# Editing a minibinder against a dienelactone hydrolase domain-containing protein

The target is a dienelactone hydrolase domain-containing protein.

Target sequence: MAAVSTLSNGKVGLIGSCSGGRQAFLYACKRDDIDCVVDLWGGRVVQAEDDRPEKQPVQPIDMTSELSCPLLGIFGNDDRAPNVEQVNQHEEELKKHSKDYEFHRYDDAGHGIWYYYTPLYRVEQAIDSWQKTFAFFEKHLSV

Starting minibinder: QVRFFAPGYGVYYYHLEFKDNIKLLFIFSDDDDDEDEDYDEVSDAIDEALLEPEEDDVESPDAPIVDRLERFLRRLR

Predicted structure:
Amino acid sequence: MAAVSTLSNGKVGLIGSCSGGRQAFLYACKRDDIDCVVDLWGGRVVQAEDDRPEKQPVQPIDMTSELSCPLLGIFGNDDRAPNVEQVNQHEEELKKHSKDYEFHRYDDAGHGIWYYYTPLYRVEQAIDSWQKTFAFFEKHLSV
Amino acid sequence: QVRFFAPGYGVYYYHLEFKDNIKLLFIFSDDDDDEDEDYDEVSDAIDEALLEPEEDDVESPDAPIVDRLERFLRRLR
């Protein structure tokens, strides 16, 4: 807390893409020094039992009860990791623990829908999800 | 204002000098599907990024996303 005191009067947002989305969620579960978190198509929040490292006996979704700030999630329904079932499982866990969250899920979109320079880009879904993300940041980072 | 911490991890942050001291940290990884995650190392990198001044820029496929976030954050002041 003393090391974070330079941010005590300010607002801090955390956002990550792909595995960075999973890491952003995990940080928000393990710490209470950020004001909001955005998970962009973060895979492996739900992990198969045989995919769980011995050094990490708790899969990220099981940390959901510790989430310390509002969470925004952006997902494509054609994504393979996370797939729709995994996103459903995470949303149910968030609801179970009465967390402040919002998930936006987009048809005809996979992984990395904001990358306009790649075949992954989805213009309409990207525009909508950016608008949602900006509104989320305005809500939680404005003073 | 980009930092790489260990292979496969990078943390972008914006240190915006407003009256409110708003910071936005962007986390990316170069290798999502093949990583054997060292969770404590990533958490330490995020902690360090929250405390340290901006460092050297590094190319990233997420750089356009970070640029757009920076422009948005300037509107919040």

None of these binders has been made or tested, and every structure and outcome here is a computed prediction.

1. What happens when the binder's loop residues change by D20N and D36H? The starting design has no reliable pose, so neither aspartate has known contacts. The variant is superior by the score and becomes the baseline, the design that later swaps build on. N20 grazes the target's V143, and H36 finds no consistent partner. Shedding negative charge may help this acidic binder, but such sparse contacts explain little.

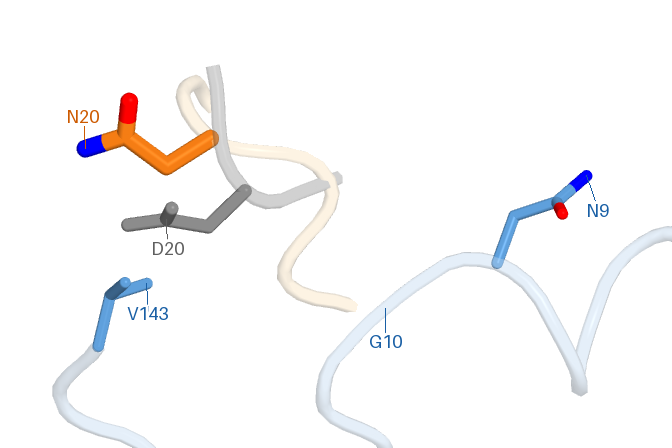
D20N near the target's N9, G10 and V143, with the old side chain gray, the new one orange and target residues blue. These views use one predicted model apiece and draw its polar contacts as dashes; some don't hold up in repeat predictions, and the text doesn't count them.

2. How does I65F fare in the binder's second helix? I65 nestles against the target's W114, Y115 and W130. By the score the swap is far inferior, and it is dropped. The binder no longer settles into a dependable pose. Phenylalanine is also hydrophobic, so the likely trouble is shape: a rigid ring may not fit where isoleucine does.

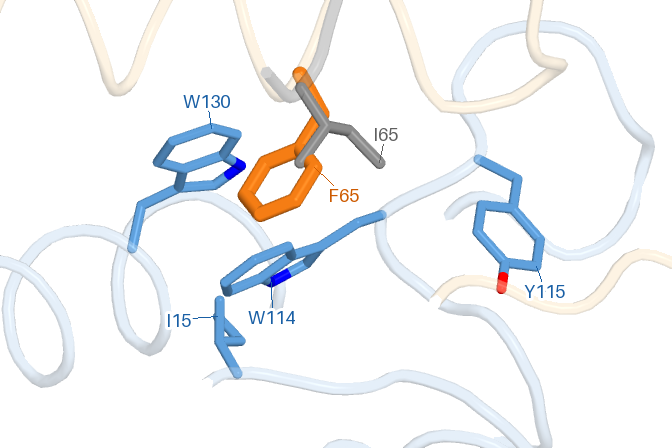
I65F with the target's I15, W114, Y115 and W130.

3. What about I27Q, D34F and D62P together? I27, in the binder's third strand, lies against the target's L14, G20, Q23 and A24 and makes backbone hydrogen bonds with I15 and S17. Loop residue D34 brushes S19, R22 and R44, while D62, in the second helix, hydrogen-bonds to Y115. The trio is far inferior by the score and is discarded. No reliable pose remains. A polar glutamine on a largely hydrophobic patch, a ring replacing an acid near arginines, or a proline in a helix could each be responsible.

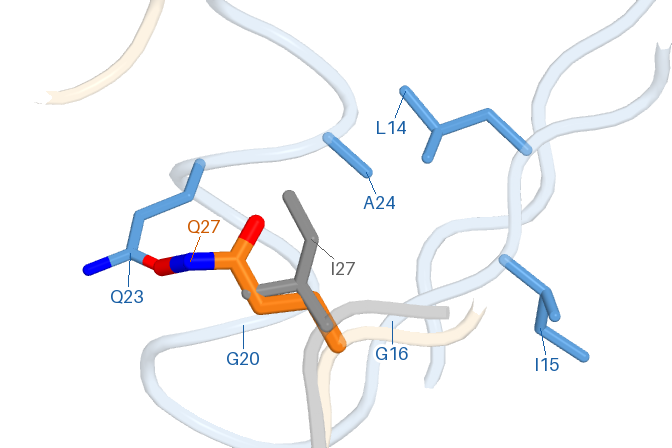
I27Q with the target's L14, I15, G16, G20, Q23 and A24.

4. What does L69V do? L69, in the binder's second helix, rests on the target's W130 and F137. The score rates the variant inferior, so leucine stays. V69 reaches only W130, and the pose shifts. The binder gains contacts with the target's L14 and Y27, but its R68 leaves F134. Valine is shorter and less suited to helices, so it probably fills this aromatic patch less well.

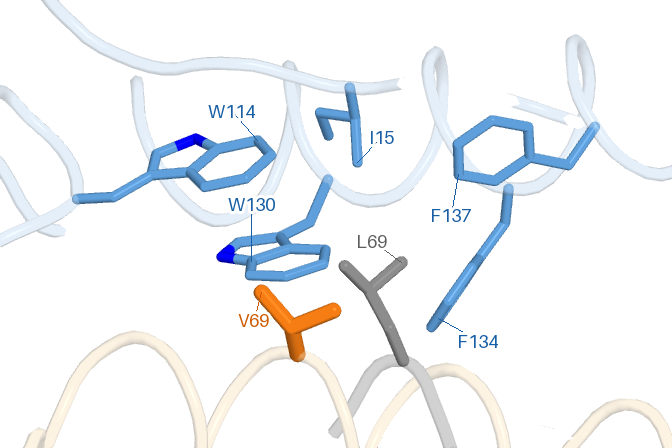
L69V with the target's I15, W114, W130, F134 and F137.

5. How does the binder's first helix respond to V42A? V42 leans on the target's Q23. This swap comes out inferior by the score and is not kept. A42 has no lasting target contact, and the binder's Y39 loses touch with Q56. A lone methyl group seems too small to hold this part of the helix against the target.

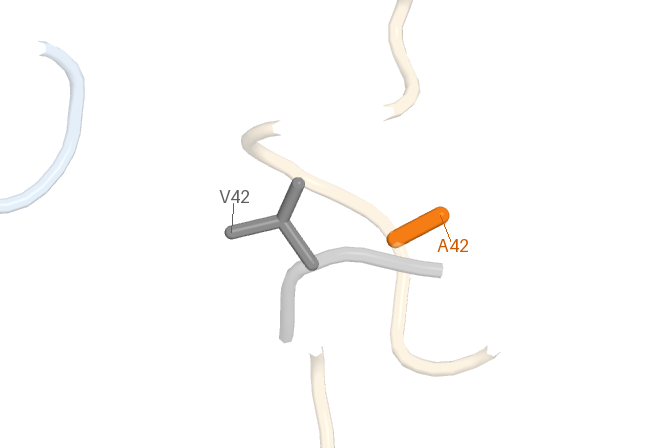
V42A, with the old binder laid onto the new pose and no target residue close enough to draw.

6. Does V11L make a difference? V11, in the binder's second strand, only skims the target's Q23. The two designs are about level by the score, and the baseline stands. L11 skims Q23 too, suggesting that an extra carbon finds little to do at this edge of the interface.

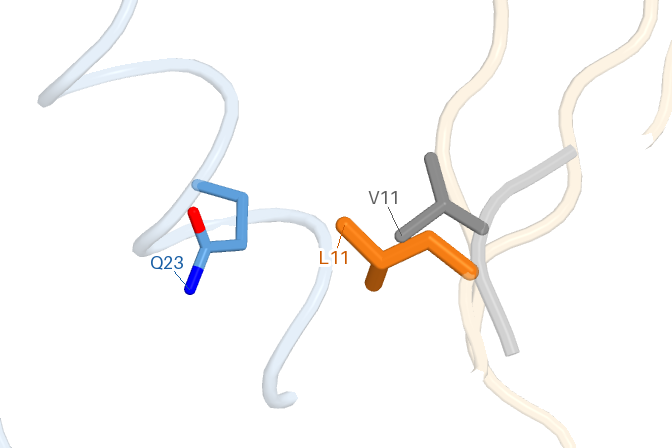
V11L near the target's Q23, with the old binder laid onto the new pose.

7. What comes of L69R? The baseline's leucine sits against the target's W130 and F137. Arginine proves far inferior by the score and is set aside. The prediction no longer places the binder with any certainty. Arginine can stack on aromatic rings, but burying its charge here is probably costly. Along with L69V, this suggests a site suited to a hydrophobic side chain of leucine's reach.

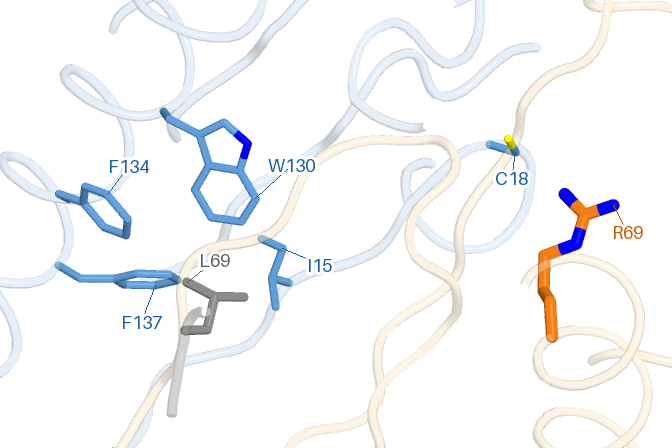
L69R with the target's I15, C18, W130, F134 and F137, the variant laid onto the earlier design's pose.

8. And S43L, in the binder's first helix? S43 has no regular contact with the target. The result is far superior by the score, and it becomes the baseline. L43 lies against the target's Y27, K30 and R31. Elsewhere the binder's F28 meets Y115, S29 meets S19 and D34 gains a backbone hydrogen bond to Q56, although the D62–Y115 bond and L69–F137 contact go. A tyrosine ring and the carbon stems of lysine and arginine offer a greasy surface, which leucine can likely cover in a way serine cannot.

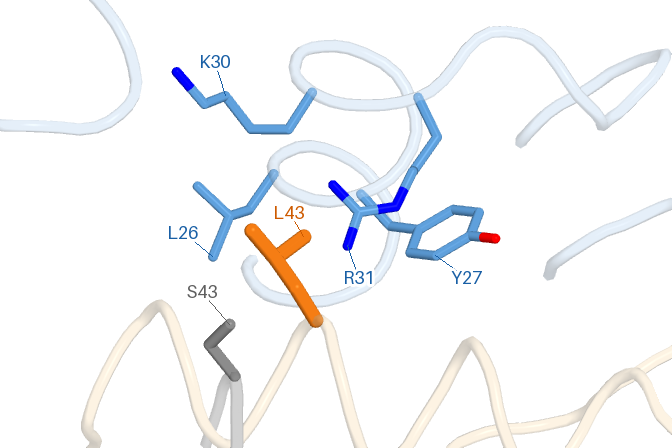
S43L with the target's L26, Y27, K30 and R31, the old binder laid onto the new pose.

9. Where do F28L, E37Q and D38N lead? The binder's strand residue F28 touches the target's Y115. In the following loop, E37 forms a salt bridge with R22 and hydrogen bonds with Q23 and Q56, while D38 rests on K55. The score is essentially unchanged, and the swaps are not adopted. L28 merely grazes S17, Q37 keeps only the backbone bond to Q56, and N38 loosens from K55. New contacts, including the binder's L69 with I15 and F137, may offset the losses.

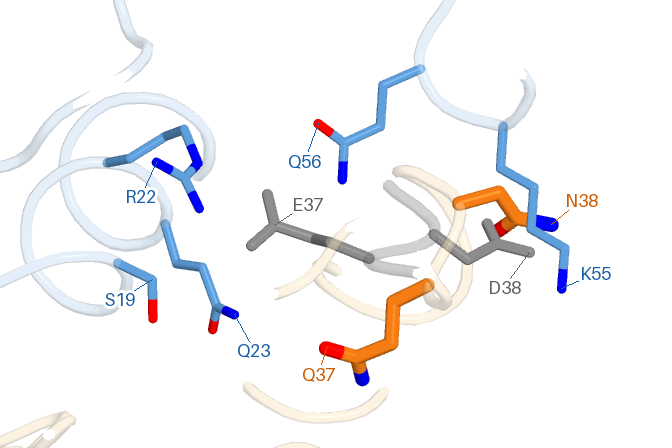
E37Q and D38N with the target's S19, R22, Q23, K55 and Q56.

10. What is the effect of D30E? D30, in the binder's loop just past the third strand, lightly touches the target's C18. By the score it is roughly a tie, so the baseline holds. E30 has no persistent partner. The charge is the same, and the added length apparently reaches nothing useful in this design.

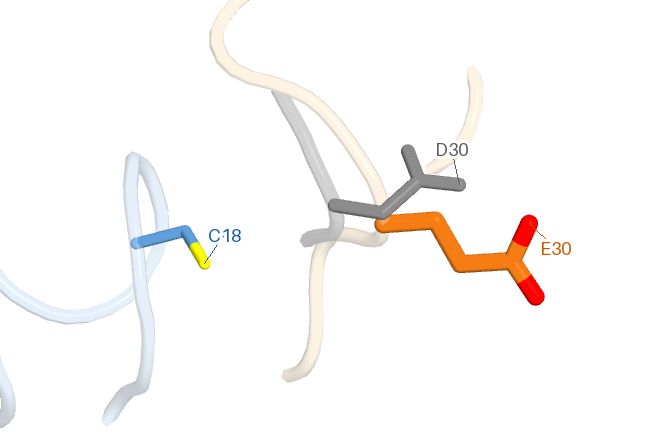
D30E beside the target's C18.

11. How does the same exchange play out as D62E? D62, at the start of the binder's second helix, now hydrogen-bonds to the target's Y117. The swap is superior by the score and joins the baseline. E62 only brushes Y117, but the binder's P61 gains a backbone hydrogen bond to Y116. The benefit may be indirect, with glutamate letting the neighboring backbone settle against the target's tyrosine loop.

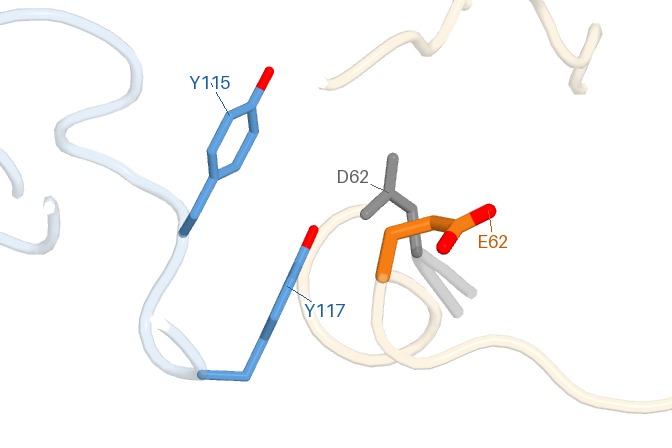
D62E with the target's Y115 and Y117.

12. What follows from pairing F26H with R68E? F26, in the binder's third strand, covers the target's I15 and G16, and R68, in the second helix, lies along W130 and F134. The score puts this pair far below the baseline, an inferior design that goes no further. H26 keeps only I15, and E68 only W130. Despite new contacts at the tyrosine loop, the binder's L24, F28 and S29 lose their holds on I15, Y115 and S17. Histidine is more polar than phenylalanine, and glutamate suits aromatic faces less than arginine does, so either swap could be the cause.

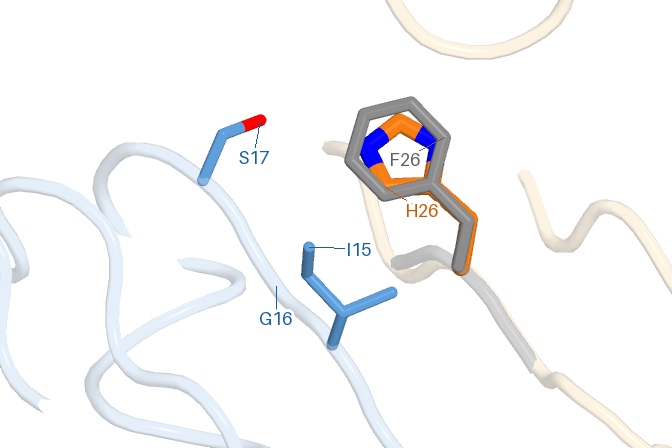
F26H with the target's I15, G16 and S17.

13. How do N21G, D30E and D31S work as a set? N21 begins the binder's third strand, pairing backbones with the target's K11. In the loop beyond the strand, D30 now touches Y115, and D31 makes backbone hydrogen bonds with S19. Superior by the score, this design takes over as the baseline. G21 only skims S8, G10 and K11, while S31 preserves the S19 bonds. E30 lies against Y115 and Y117 and hydrogen-bonds to the latter. The binder's S29 also gains a bond to S19, and D32 to R22 and G43. A better-seated loop is a plausible reason, but no single swap can be credited, and D30E alone made no clear difference on an earlier baseline.

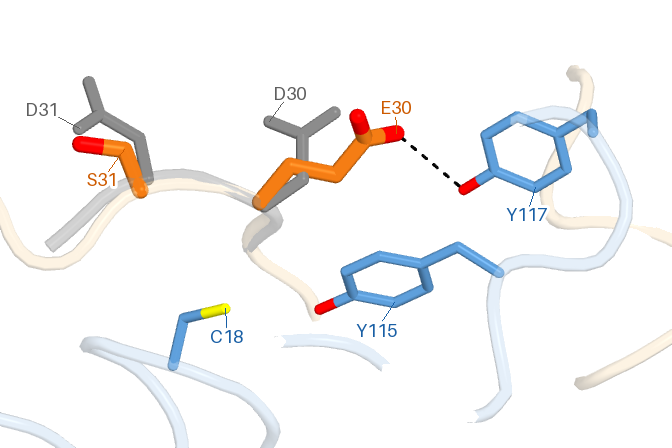
D30E and D31S with the target's C18, Y115 and Y117.

14. What do I22T and L73F bring? I22, in the binder's third strand, rests on the target's L141, and L73, in the second helix, just reaches F137 and L141. Together they are inferior by the score, and neither is kept. F73 sits more fully on F137 and L141, but T22 only grazes G10, K11 and L141. The binder's F26 also loses G16, and R77 loses its backbone bond with V143. The ring's added contact may not make up for a looser strand.

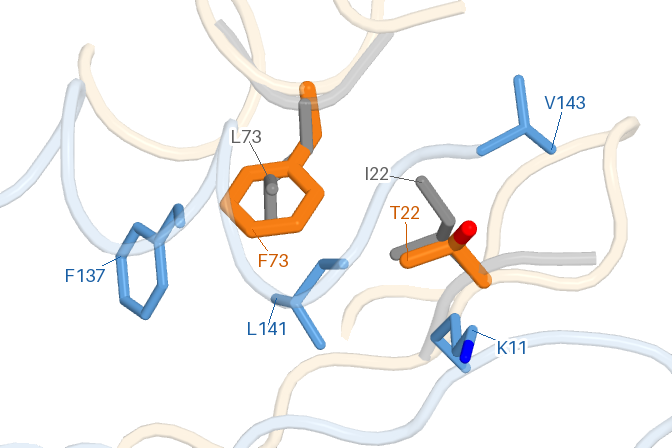
I22T and L73F with the target's K11, F137, L141 and V143.

15. What does I22T do by itself? The baseline's isoleucine lies against the target's L141. Here too the score marks the variant as inferior, and I22 remains. T22 still touches L141, as the binder's L76 now does, but the R77–V143 backbone bond is again lost. Threonine shares isoleucine's branching but is smaller and carries a hydroxyl, probably a poorer match for a leucine.

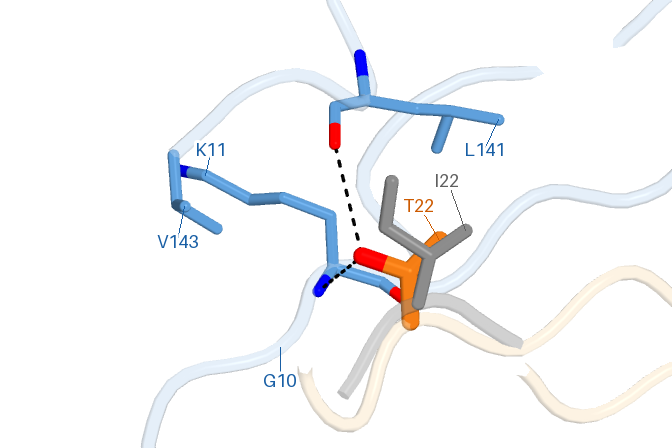
I22T with the target's G10, K11, L141 and V143.

16. What happens when V11I and P64H accompany I22T? The binder's V11 skims the target's S19, G20 and Q23, I22 touches L141, and P64, in the second helix, sits against Y116. The combination is far inferior by the score and is rejected. I11 grazes Q23 and T22 keeps L141. H64 contacts Y116 and Y117 and hydrogen-bonds to the backbone of W114. However, the binder's F28 leaves Y115, and S29 loses backbone bonds to S17 and Y115. The drop exceeds that of I22T alone, perhaps because histidine's bulk unseats the strand's end.

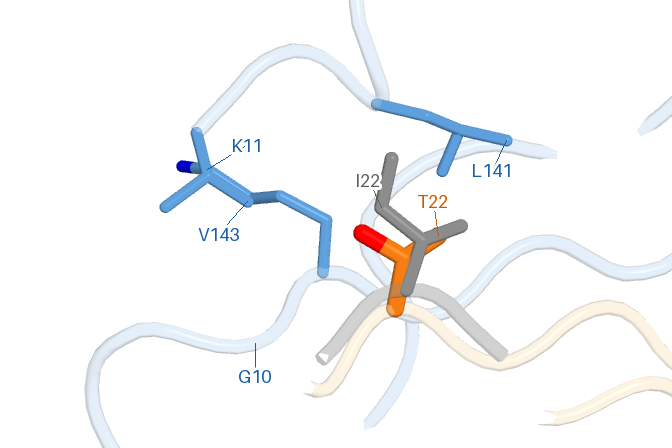
I22T with the target's G10, K11, L141 and V143.

17. What if V11I and P64H come with F26L instead? V11 brushes the target's S19, G20 and Q23, F26 spans I15 and G16, and P64 touches Y116. By the score, this set is far inferior, leaving the baseline in place. I11 stays peripheral, L26 reaches only I15, and H64 repeats its contacts with W114, Y116 and Y117. The binder's S29 loses its bond to Y115, and E30 lets go of Y115 and Y117. Both histidine variants disturb this region, which casts suspicion on P64H, though losing the ring at position 26 may also matter.

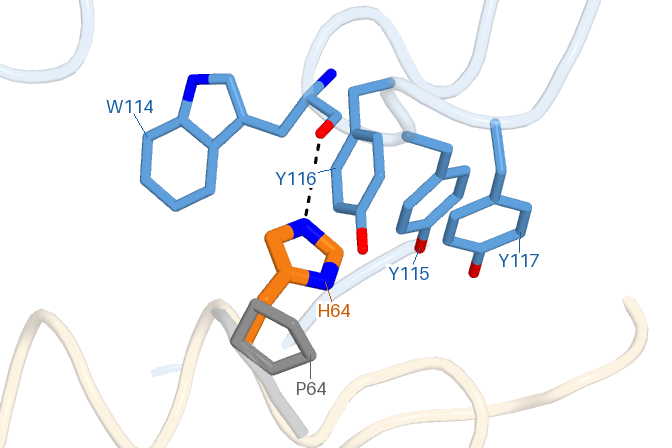
P64H with the target's W114, Y115, Y116 and Y117.

18. How does V11I fare alone? The binder's V11 makes glancing contact with the target's S19, G20 and Q23. The score is about the same, and valine stays. I11 grazes S19 and Q23, while the binder's F72 gains F137 and I46 loses Q23. As with V11L, the position seems tolerant, so the other swaps probably account for the two preceding drops.

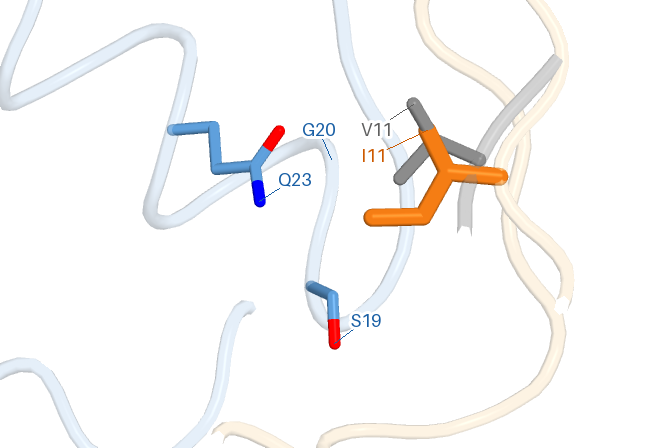
V11I with the target's S19, G20 and Q23.

The best design overall comes from trial 13 and carries D20N, N21G, D30E, D31S, D36H, S43L and D62E. It is far superior to the start by the score, and its interface is predicted with confidence.

Final minibinder: QVRFFAPGYGVYYYHLEFKNGIKLLFIFSESDDDEHEDYDEVLDAIDEALLEPEEDDVESPEAPIVDRLERFLRRLR

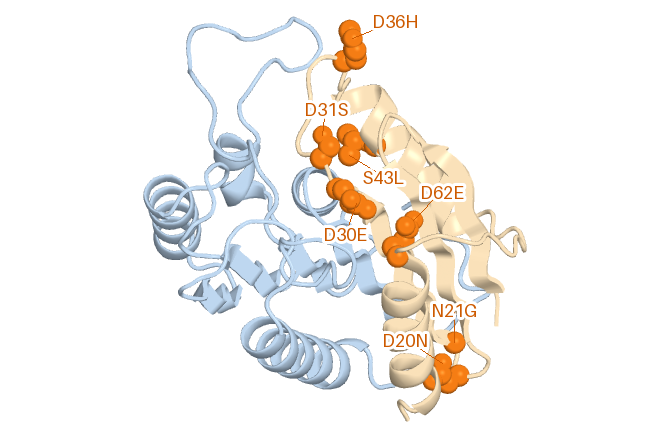
The whole final complex, with the target pale blue, the binder pale orange and side chains that differ from the start shown as orange spheres.

For this target, the predictions favor a binder strand that pairs with the target's backbone from K11 to S17 and carries hydrophobic side chains. The binder's I22 meets L141, F26 covers I15 and G16, and I27 lies against L14, G20 and A24. Threonine at 22 is disfavored, while changes at 26 and 27 fared badly only in combinations.

The flanking helices also call for hydrophobic residues of suitable size. The clearest single gain is the binder's L43, against the target's Y27, K30 and R31, with V42 preferred over alanine beside Q23. On the target's aromatic patch around W114, W130 and F134, the predictions favor the binder's I65 and L69, supported by R68. Avoid phenylalanine at 65 and valine or arginine at 69. Histidine at 64 is suspect, though never tried alone.

Polar side chains suit the target's loops and charged surface. Glutamate is favored over aspartate at binder position 62, and E30 hydrogen-bonds to Y117. The binder's D34, E37, D38 and D47 form modelled salt bridges with R44, R22, K55 and R31, respectively, although neutralizing 37 and 38 alongside F28L changed little. Binder position 11 accepts valine, leucine or isoleucine with little predicted difference.